# Side-chain changes at a nanobody–peptidase interface

The nanobody covers a surface of short strands and adjoining loops on a Pseudoalteromonas peptidase S24/S26A/S26B/S26C domain-containing protein, where hydrophobic patches lie beside acidic residues and exposed backbone. Nothing here is measured in an experiment; all structures and binding outcomes are computational predictions.

Target: MLDSNFNKADLYLDLPHGVSGLIEKNKNATFYGIASGRSMEGVGIFDGDLLMIDRSLSVEPGDVIVAVLNGQYVCKIADLKNNLLLSASDEYGPYKLKEGDEFTLEGVVSSSVRMHRGNIKDTI

Starting nanobody: QVQLVETGGGLVQAGGSLRLSCAASGNTSRINYMGWYRQAPGKQRELVAAINRGGKAVYADSVQGRFTISRDNAKNAVYLQMNSLTPEDTAVYFCNAYALSTGSRLGLEEYWGQGTQVTVSS

Predicted structure:
């Protein structure tokens, strides 16, 4: 049995600009959305989560992005050099972008916020 | 950390078959996707096939119907069955994995094997 679960001195962080200072570093390039569905649960994004979408970031393989694909908003893991969009769920397979697809990158998801009490839409 | 080791490459005559294997070791519980890429001399690396934990796969157009990717989650291994090979399939074949980041980055981290040579003679 462990003597203690806590080393409290090493666990506390000073956030001089609050939580918004951590997640809104590029305010003029940051947009917000609400995640929908279950396809990204494997990277810790659940239905109803707030997404911070930073348009100033270059997409790298493995980034979570928001894009418009054939008129629909999608949240996927990007491998754009290979025209590949991945999901983080066993139920949803990889998607290969093909000739004729309309694809517009909206930005990189730089962070997400999950409210464990309440609903983000109700508090906005 | 994830290490990937490819086996099964070699020399084969056109029309022949090969089966590539890739074994993952290390922190393998975080692997979401595995796949195969290839690079011919003087060309960029290109996707051959990718597969998720649920067995759902995607293929490059040039290999559709000839190549089959499969995955054994218990062994942390991915396989590529290559049939009806042509000289244009000659390349170094790389195993790839996307795994959950252990750092602060949201998304997946990319891991690569060292590659195995496939040579298809006419």
């Amino acid at each position: 049995m462990l003597d203690s679960n806590f080393n409290k001195a090493d666990l506390y962080l000073d956030l001089p600009h609050g939580v918004s200072g951590l997640i809104e570093k590029n305010k003029n390039a940051t947009f917000y959305g609400i995640a929908s569905g279950r396809s990204m649960e494997g990277v810790g994004i659940f239905d109803g989560d707030l997404l911070m979408i930073d348009r100033s970031l270059s997409v790298e393989p493995g980034d979570v992005i928001v894009a418009v694909l054939n008129g629909q908003y999608v949240c996927k893991i990007a491998d754009l050099k290979n025209n590949l969009l991945l999901s983080a769920s066993d139920e949803y397979g990889p998607y290969k972008l093909k000739e004729g697809d309309e694809f517009t990158l909206e930005g990189v998801v730089s962070s997400s916020v999950r409210m464990h009490r309440g609903n983000i839409k109700d508090t906005i | 950390q994830v290490q990937l080791v490819e086996t099964g490459g070699g020399l084969v005559q056109a029309g022949g078959s090969l089966r590539l294997s890739c074994a993952a070791s290390g922190n393998t519980s975080r692997i979401n996707y595995m796949g195969w890429y290839r690079q011919a001399p003087g060309k960029q690396r290109e996707l051959v096939a990718a597969i998720n934990r649920g067995g759902k796969a995607v293929y490059a157009d040039s290999v559709q119907g000839r190549f089959t990717i499969s995955r054994d989650n218990a062994k942390n291994a991915v396989y590529l069955q290559m049939n009806s090979l042509t000289p244009e399939d000659t390349a170094v074949y790389f195993c790839n994995a996307y795994a959950l980041s252990t750092g602060s980055r949201l998304g997946l981290e990319e891991y690569w094997g060292q590659g195995t040579q496939v040579t298809v003679s006419s």

Numbering is sequential along each chain, not by an antibody scheme. Changed residues belong to the binder, and each candidate is compared with the parent sequence, the best design so far.

## Asn32Ser, Tyr33Phe, Leu108Arg

This candidate is less likely to bind, by the model. In CDR1, Phe33 still rests against target Leu86 and Pro94 but lacks the hydroxyl that bonded to the Ser87 backbone, while Ser32 gives up a marginal contact. In CDR3, Arg108 leaves the target's hydrophobic Ile77. The parent sequence stays.

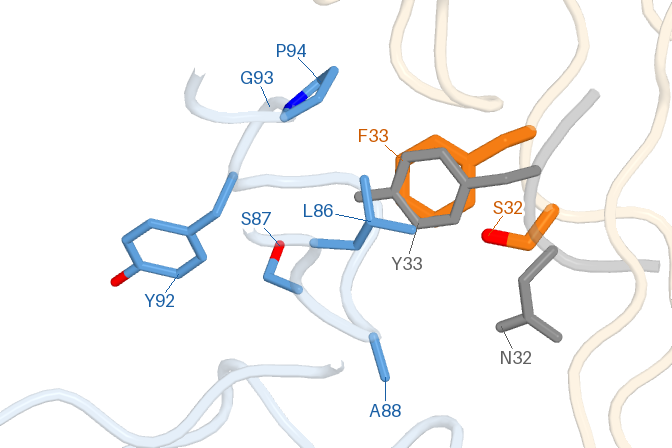
Tyr33Phe and Asn32Ser near target Leu86, Ser87 and Ala88, with old side chains gray, new ones orange and target residues blue. Throughout, dashed lines are the polar contacts of just the one model drawn; the discussion ignores those that don't recur across predictions.

## Leu100Phe, Leu108Arg

Together these CDR3 changes are computed to be about neutral, and neither is kept. Arg108 again loses target Ile77, but Phe100 extends from Val43 to reach it, possibly compensating.

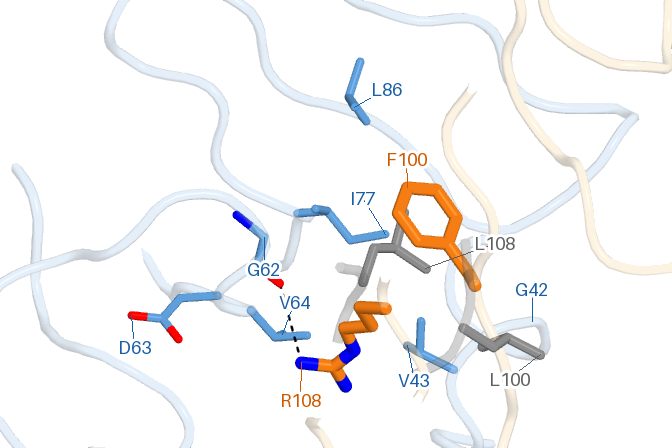
Leu108Arg and Leu100Phe beside target Val43, Gly62 and Ile77.

## Asn52Ser, Tyr98Phe, Arg105His

The combination is predicted to destabilize the complex greatly and is dropped. The shorter Ser52 in CDR2 loses hydrogen bonds to the target's Asp90 and Tyr92 backbone. In CDR3, Phe98 preserves the ring's packing but cannot hydrogen-bond to Asp79, and His105 forfeits arginine's links to Pro61 and Asp63.

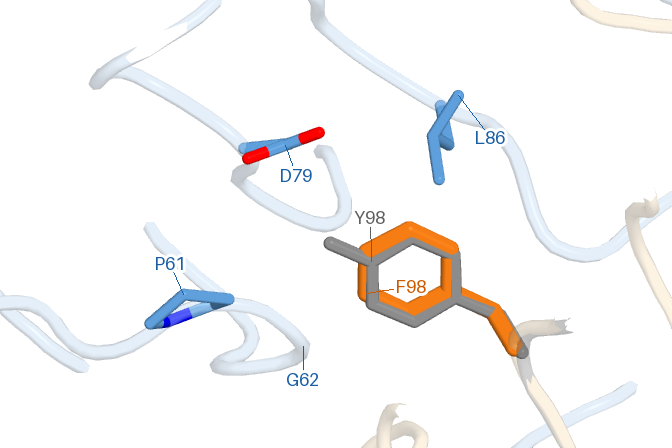
Tyr98Phe among target Pro61, Gly62, Asp79 and Leu86.

## Arg105Asn, Leu106Ile

By the model, this candidate is about as likely to bind as the parent sequence, which stays. Asn105 loses the salt bridge to target Asp63, and Ile106 trades Ile45, Val64 and Val109 for Val43. The original contacts of this CDR3 segment therefore appear dispensable.

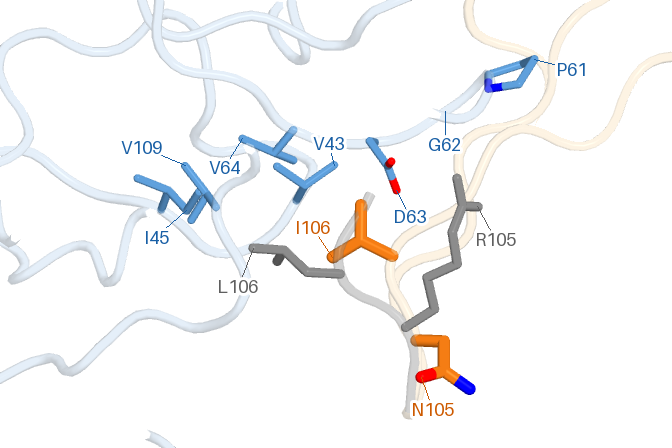
Leu106Ile and Arg105Asn near target Val43, Ile45, Asp63 and Val64.

## Tyr33Leu, Arg105Asn, Gly107Ile

These changes are computed to be unfavorable and are discarded. Leu33 retains target Pro94 but loses Leu86 and Ser87, and neither Asn105 nor Ile107 settles against the target. Since Asn105 was tolerated before, the lost tyrosine or glycine is the likelier cause.

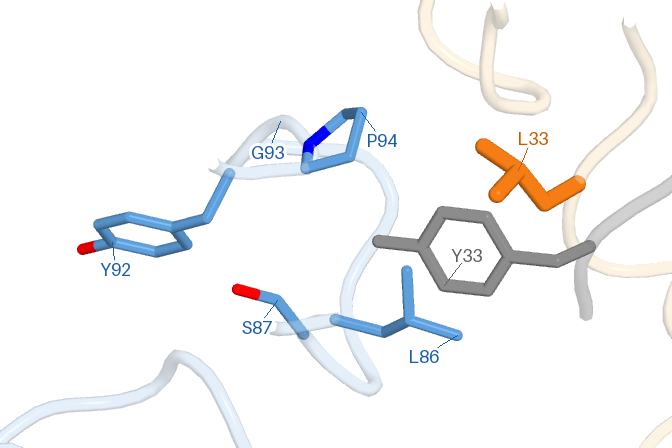
Tyr33Leu beside target Leu86, Ser87 and Pro94.

## Tyr33Arg, Gly107Gln

The pair makes the nanobody far less likely to bind, by the model, and is not kept. No reliable binding arrangement emerges, so new contacts cannot be assigned. A flexible, charged arginine plausibly fits poorly where the ring lay against target Leu86 and Pro94.

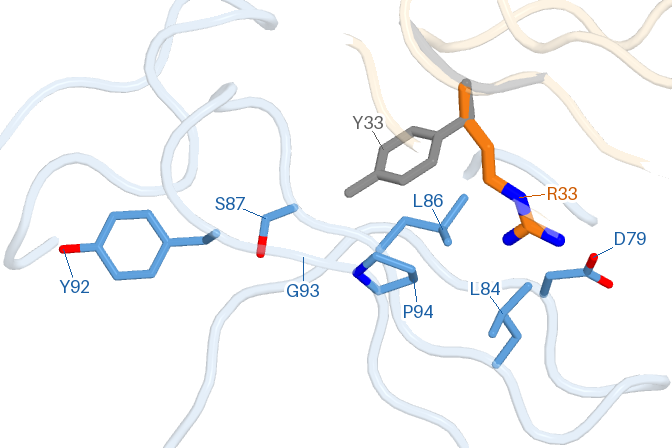
Tyr33Arg laid onto the earlier design's pose near target Leu86, Ser87 and Pro94.

## Asn32Ser, Tyr33Arg, Tyr98His

This set is computed to be strongly unfavorable, leaving the parent sequence in place. Again the nanobody cannot be positioned with confidence. Both tyrosines that touched target Leu86 are gone, although Arg33, shared with the preceding candidate, is the common suspect.

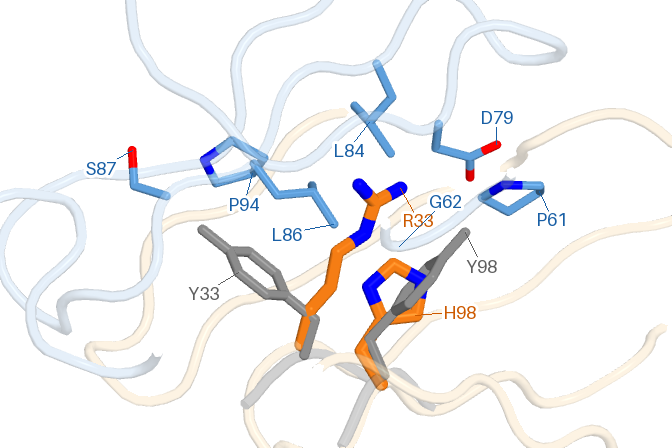
Tyr33Arg and Tyr98His laid onto the earlier design's pose near target Asp79, Leu86 and Pro94.

## Asn32Gln, Lys56Ile

The two changes are predicted to stabilize the complex, and both enter the parent sequence. In CDR2, Ile56 keeps lysine's contacts with target Glu91 and Gly93 and adds Tyr92, perhaps fitting this loop more closely. Gln32 has no lasting partner, so its contribution is unclear.

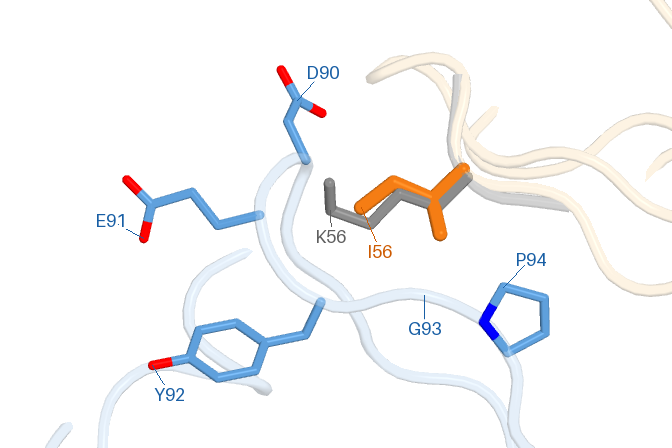
Lys56Ile against target Glu91, Tyr92 and Gly93.

## Arg53Asn, Gly54His, Leu108Ile

A large destabilization of the complex is predicted, and the candidate is set aside. In CDR2, Asn53 replaces a salt bridge to target Asp90 with a neutral hydrogen bond, and His54 presses against that aspartate. Ile108 retains Ile77 but loses the backbone bond to Gly62.

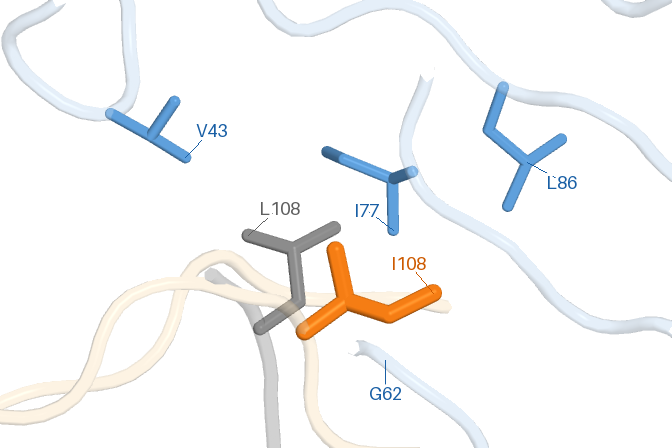
Leu108Ile near target Val43, Gly62 and Ile77.

## Arg53Lys, Gly54Phe, Tyr59Phe

These CDR2 changes are computed to be highly unfavorable and go no further. Lys53 only grazes target Asp90 despite its charge, while Phe54 moves against it. Binder Asn52 loses its bonds to the Ser89 and Asp90 backbone, suggesting that the added bulk displaces the loop. Position 59 remains peripheral.

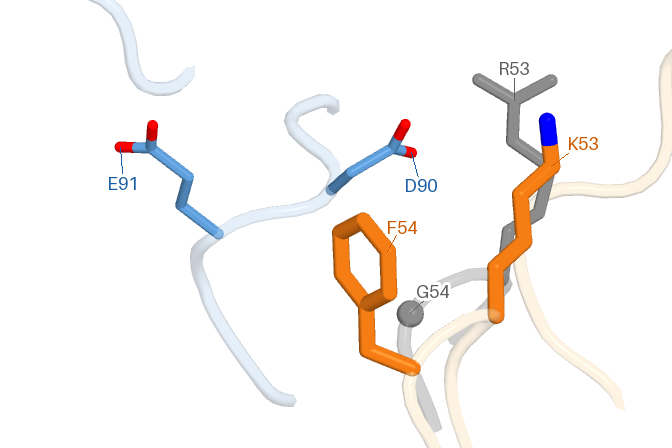
Gly54Phe and Arg53Lys beside target Asp90 and Glu91.

## Arg53Tyr, Tyr59Thr

Binding is less likely with this pair, by the model, so the parent sequence stands. Tyr53 lies against target Asp90 without pairing its charge, a plausible cost. Thr59, like the tyrosine before it, only skims Lys96.

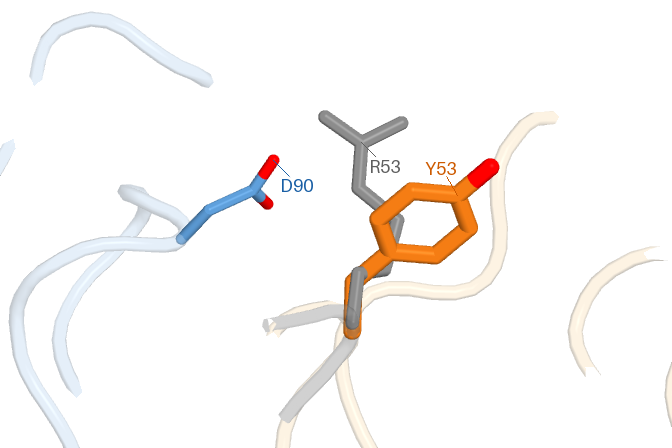
Arg53Tyr next to target Asp90.

## Gly54Ile, Leu100Met, Leu108Val

This candidate is predicted to destabilize the complex substantially and is not adopted. Ile54 meets target Asp90, Met100 shifts from Val43 to Gly42, and Val108 preserves leucine's contacts. Binder Asn52 loses its Ser89 backbone bond, as with every replacement of Gly54. That pattern suggests the loop needs glycine's small size or flexibility, though Gly54 is never changed alone.

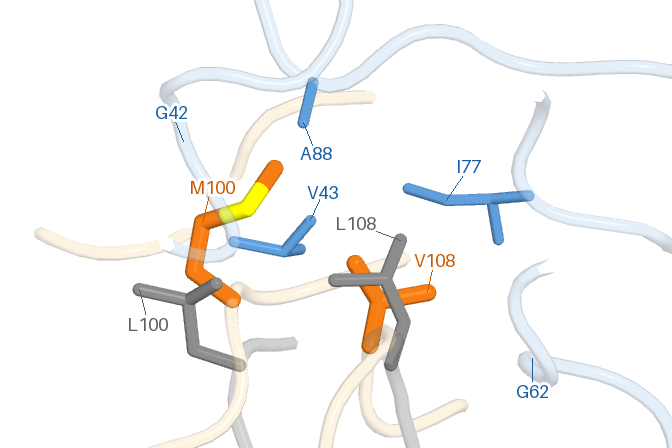
Leu108Val and Leu100Met near target Gly42, Val43 and Ile77.

## Tyr98Lys, Leu108Phe

This CDR3 pair is computed to be favorable and is carried forward. Lys98 turns tyrosine's hydrogen bond with target Asp79 into a salt bridge while still touching Leu86. Phe108 keeps Ile77 and the Gly62 backbone bond, and spreads over Pro61, Gly62, Asp79 and Leu86, which Tyr98 had covered. The changes look complementary, one supplying charge and the other replacing the ring.

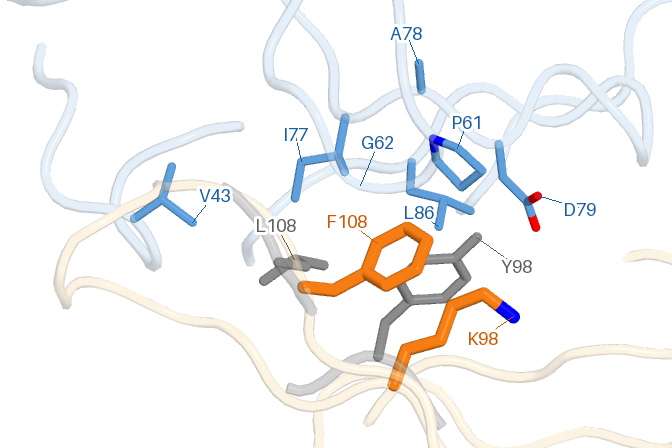
Leu108Phe and Tyr98Lys among target Pro61, Ile77, Asp79 and Leu86.

## Ile56Asn, Ser101Gly, Leu106Gly

With these changes the nanobody is more likely to bind, by the model, and they join the parent sequence. Asn56 gives up target Tyr92 but keeps Gly93, and can hydrogen-bond to the Asp90 backbone as isoleucine's side chain cannot. Gly101 and Gly106 make little contact, yet may let CDR3 settle, since binder Gly107 gains a backbone bond to target Gly62.

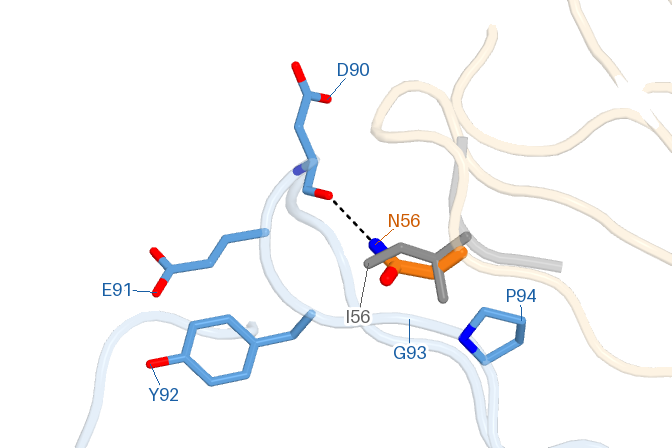
Ile56Asn along the target loop from Asp90 to Pro94.

## Gln32Leu, Arg53Thr, Asn56His

The model predicts that this combination destabilizes the complex, and it is not retained. Gln32 has by now formed hydrogen bonds to target Asp90 and the Ser89 backbone, which Leu32 replaces with nonpolar contact. Thr53 hydrogen-bonds to Asp90 but removes a positive charge beside it, while His56 preserves the backbone bond and adds contact with Glu91.

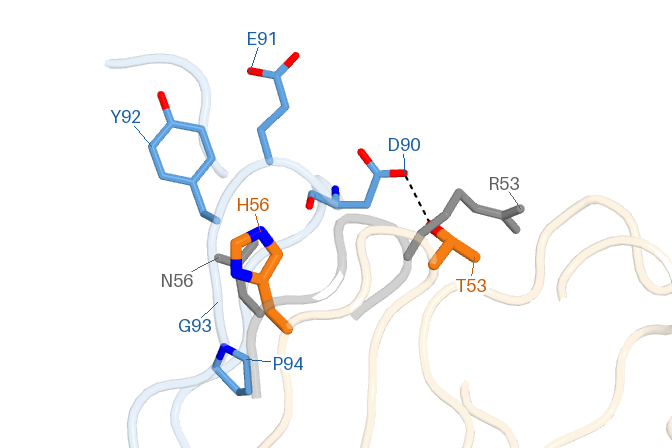
Asn56His and Arg53Thr near target Asp90, Glu91 and Gly93.

## What the target wants from a binder

The best design carries Asn32Gln, Lys56Asn, Tyr98Lys, Ser101Gly, Leu106Gly and Leu108Phe. It has a confidently modelled interface and is predicted to be far more likely to bind than the starting nanobody.

Final nanobody: QVQLVETGGGLVQAGGSLRLSCAASGNTSRIQYMGWYRQAPGKQRELVAAINRGGNAVYADSVQGRFTISRDNAKNAVYLQMNSLTPEDTAVYFCNAKALGTGSRGGFEEYWGQGTQVTVSS

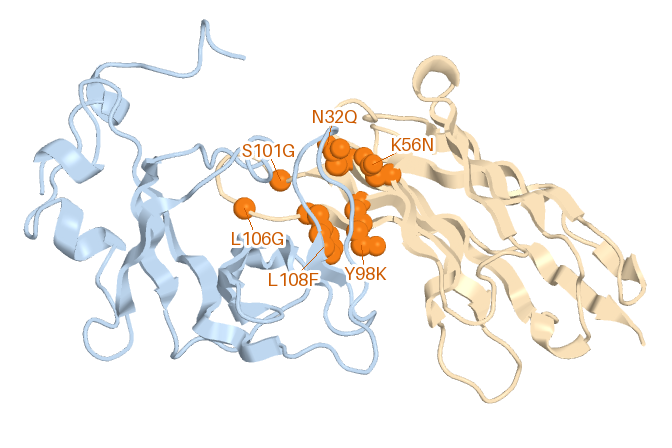
The final complex, with the target pale blue, the binder pale orange and side chains that differ from the start as orange spheres.

The predictions favor aromatic coverage around target Leu86. Binder Tyr33 spans Leu86 and Pro94 and bonds to the Ser87 backbone, while Phe108 covers Pro61 and Ile77, in partnership with a positive Lys98 at Asp79. The target's Ser89–Tyr92 loop suits hydrogen-bonding amides at binder positions 32, 52 and 56, with Arg53 nearby. Leu100 supplies hydrophobic contact at target Val43, and the Gly107 backbone engages Gly62. In the framework, Leu47 meets target Leu84 and Asp61 pairs with Lys96.

Although every change is assessed in combination, the predictions argue against replacing Tyr33 or Arg53, adding bulk at Gly54 or Gly107, and stripping hydrogen-bonding groups from the residues facing the target's acidic loop.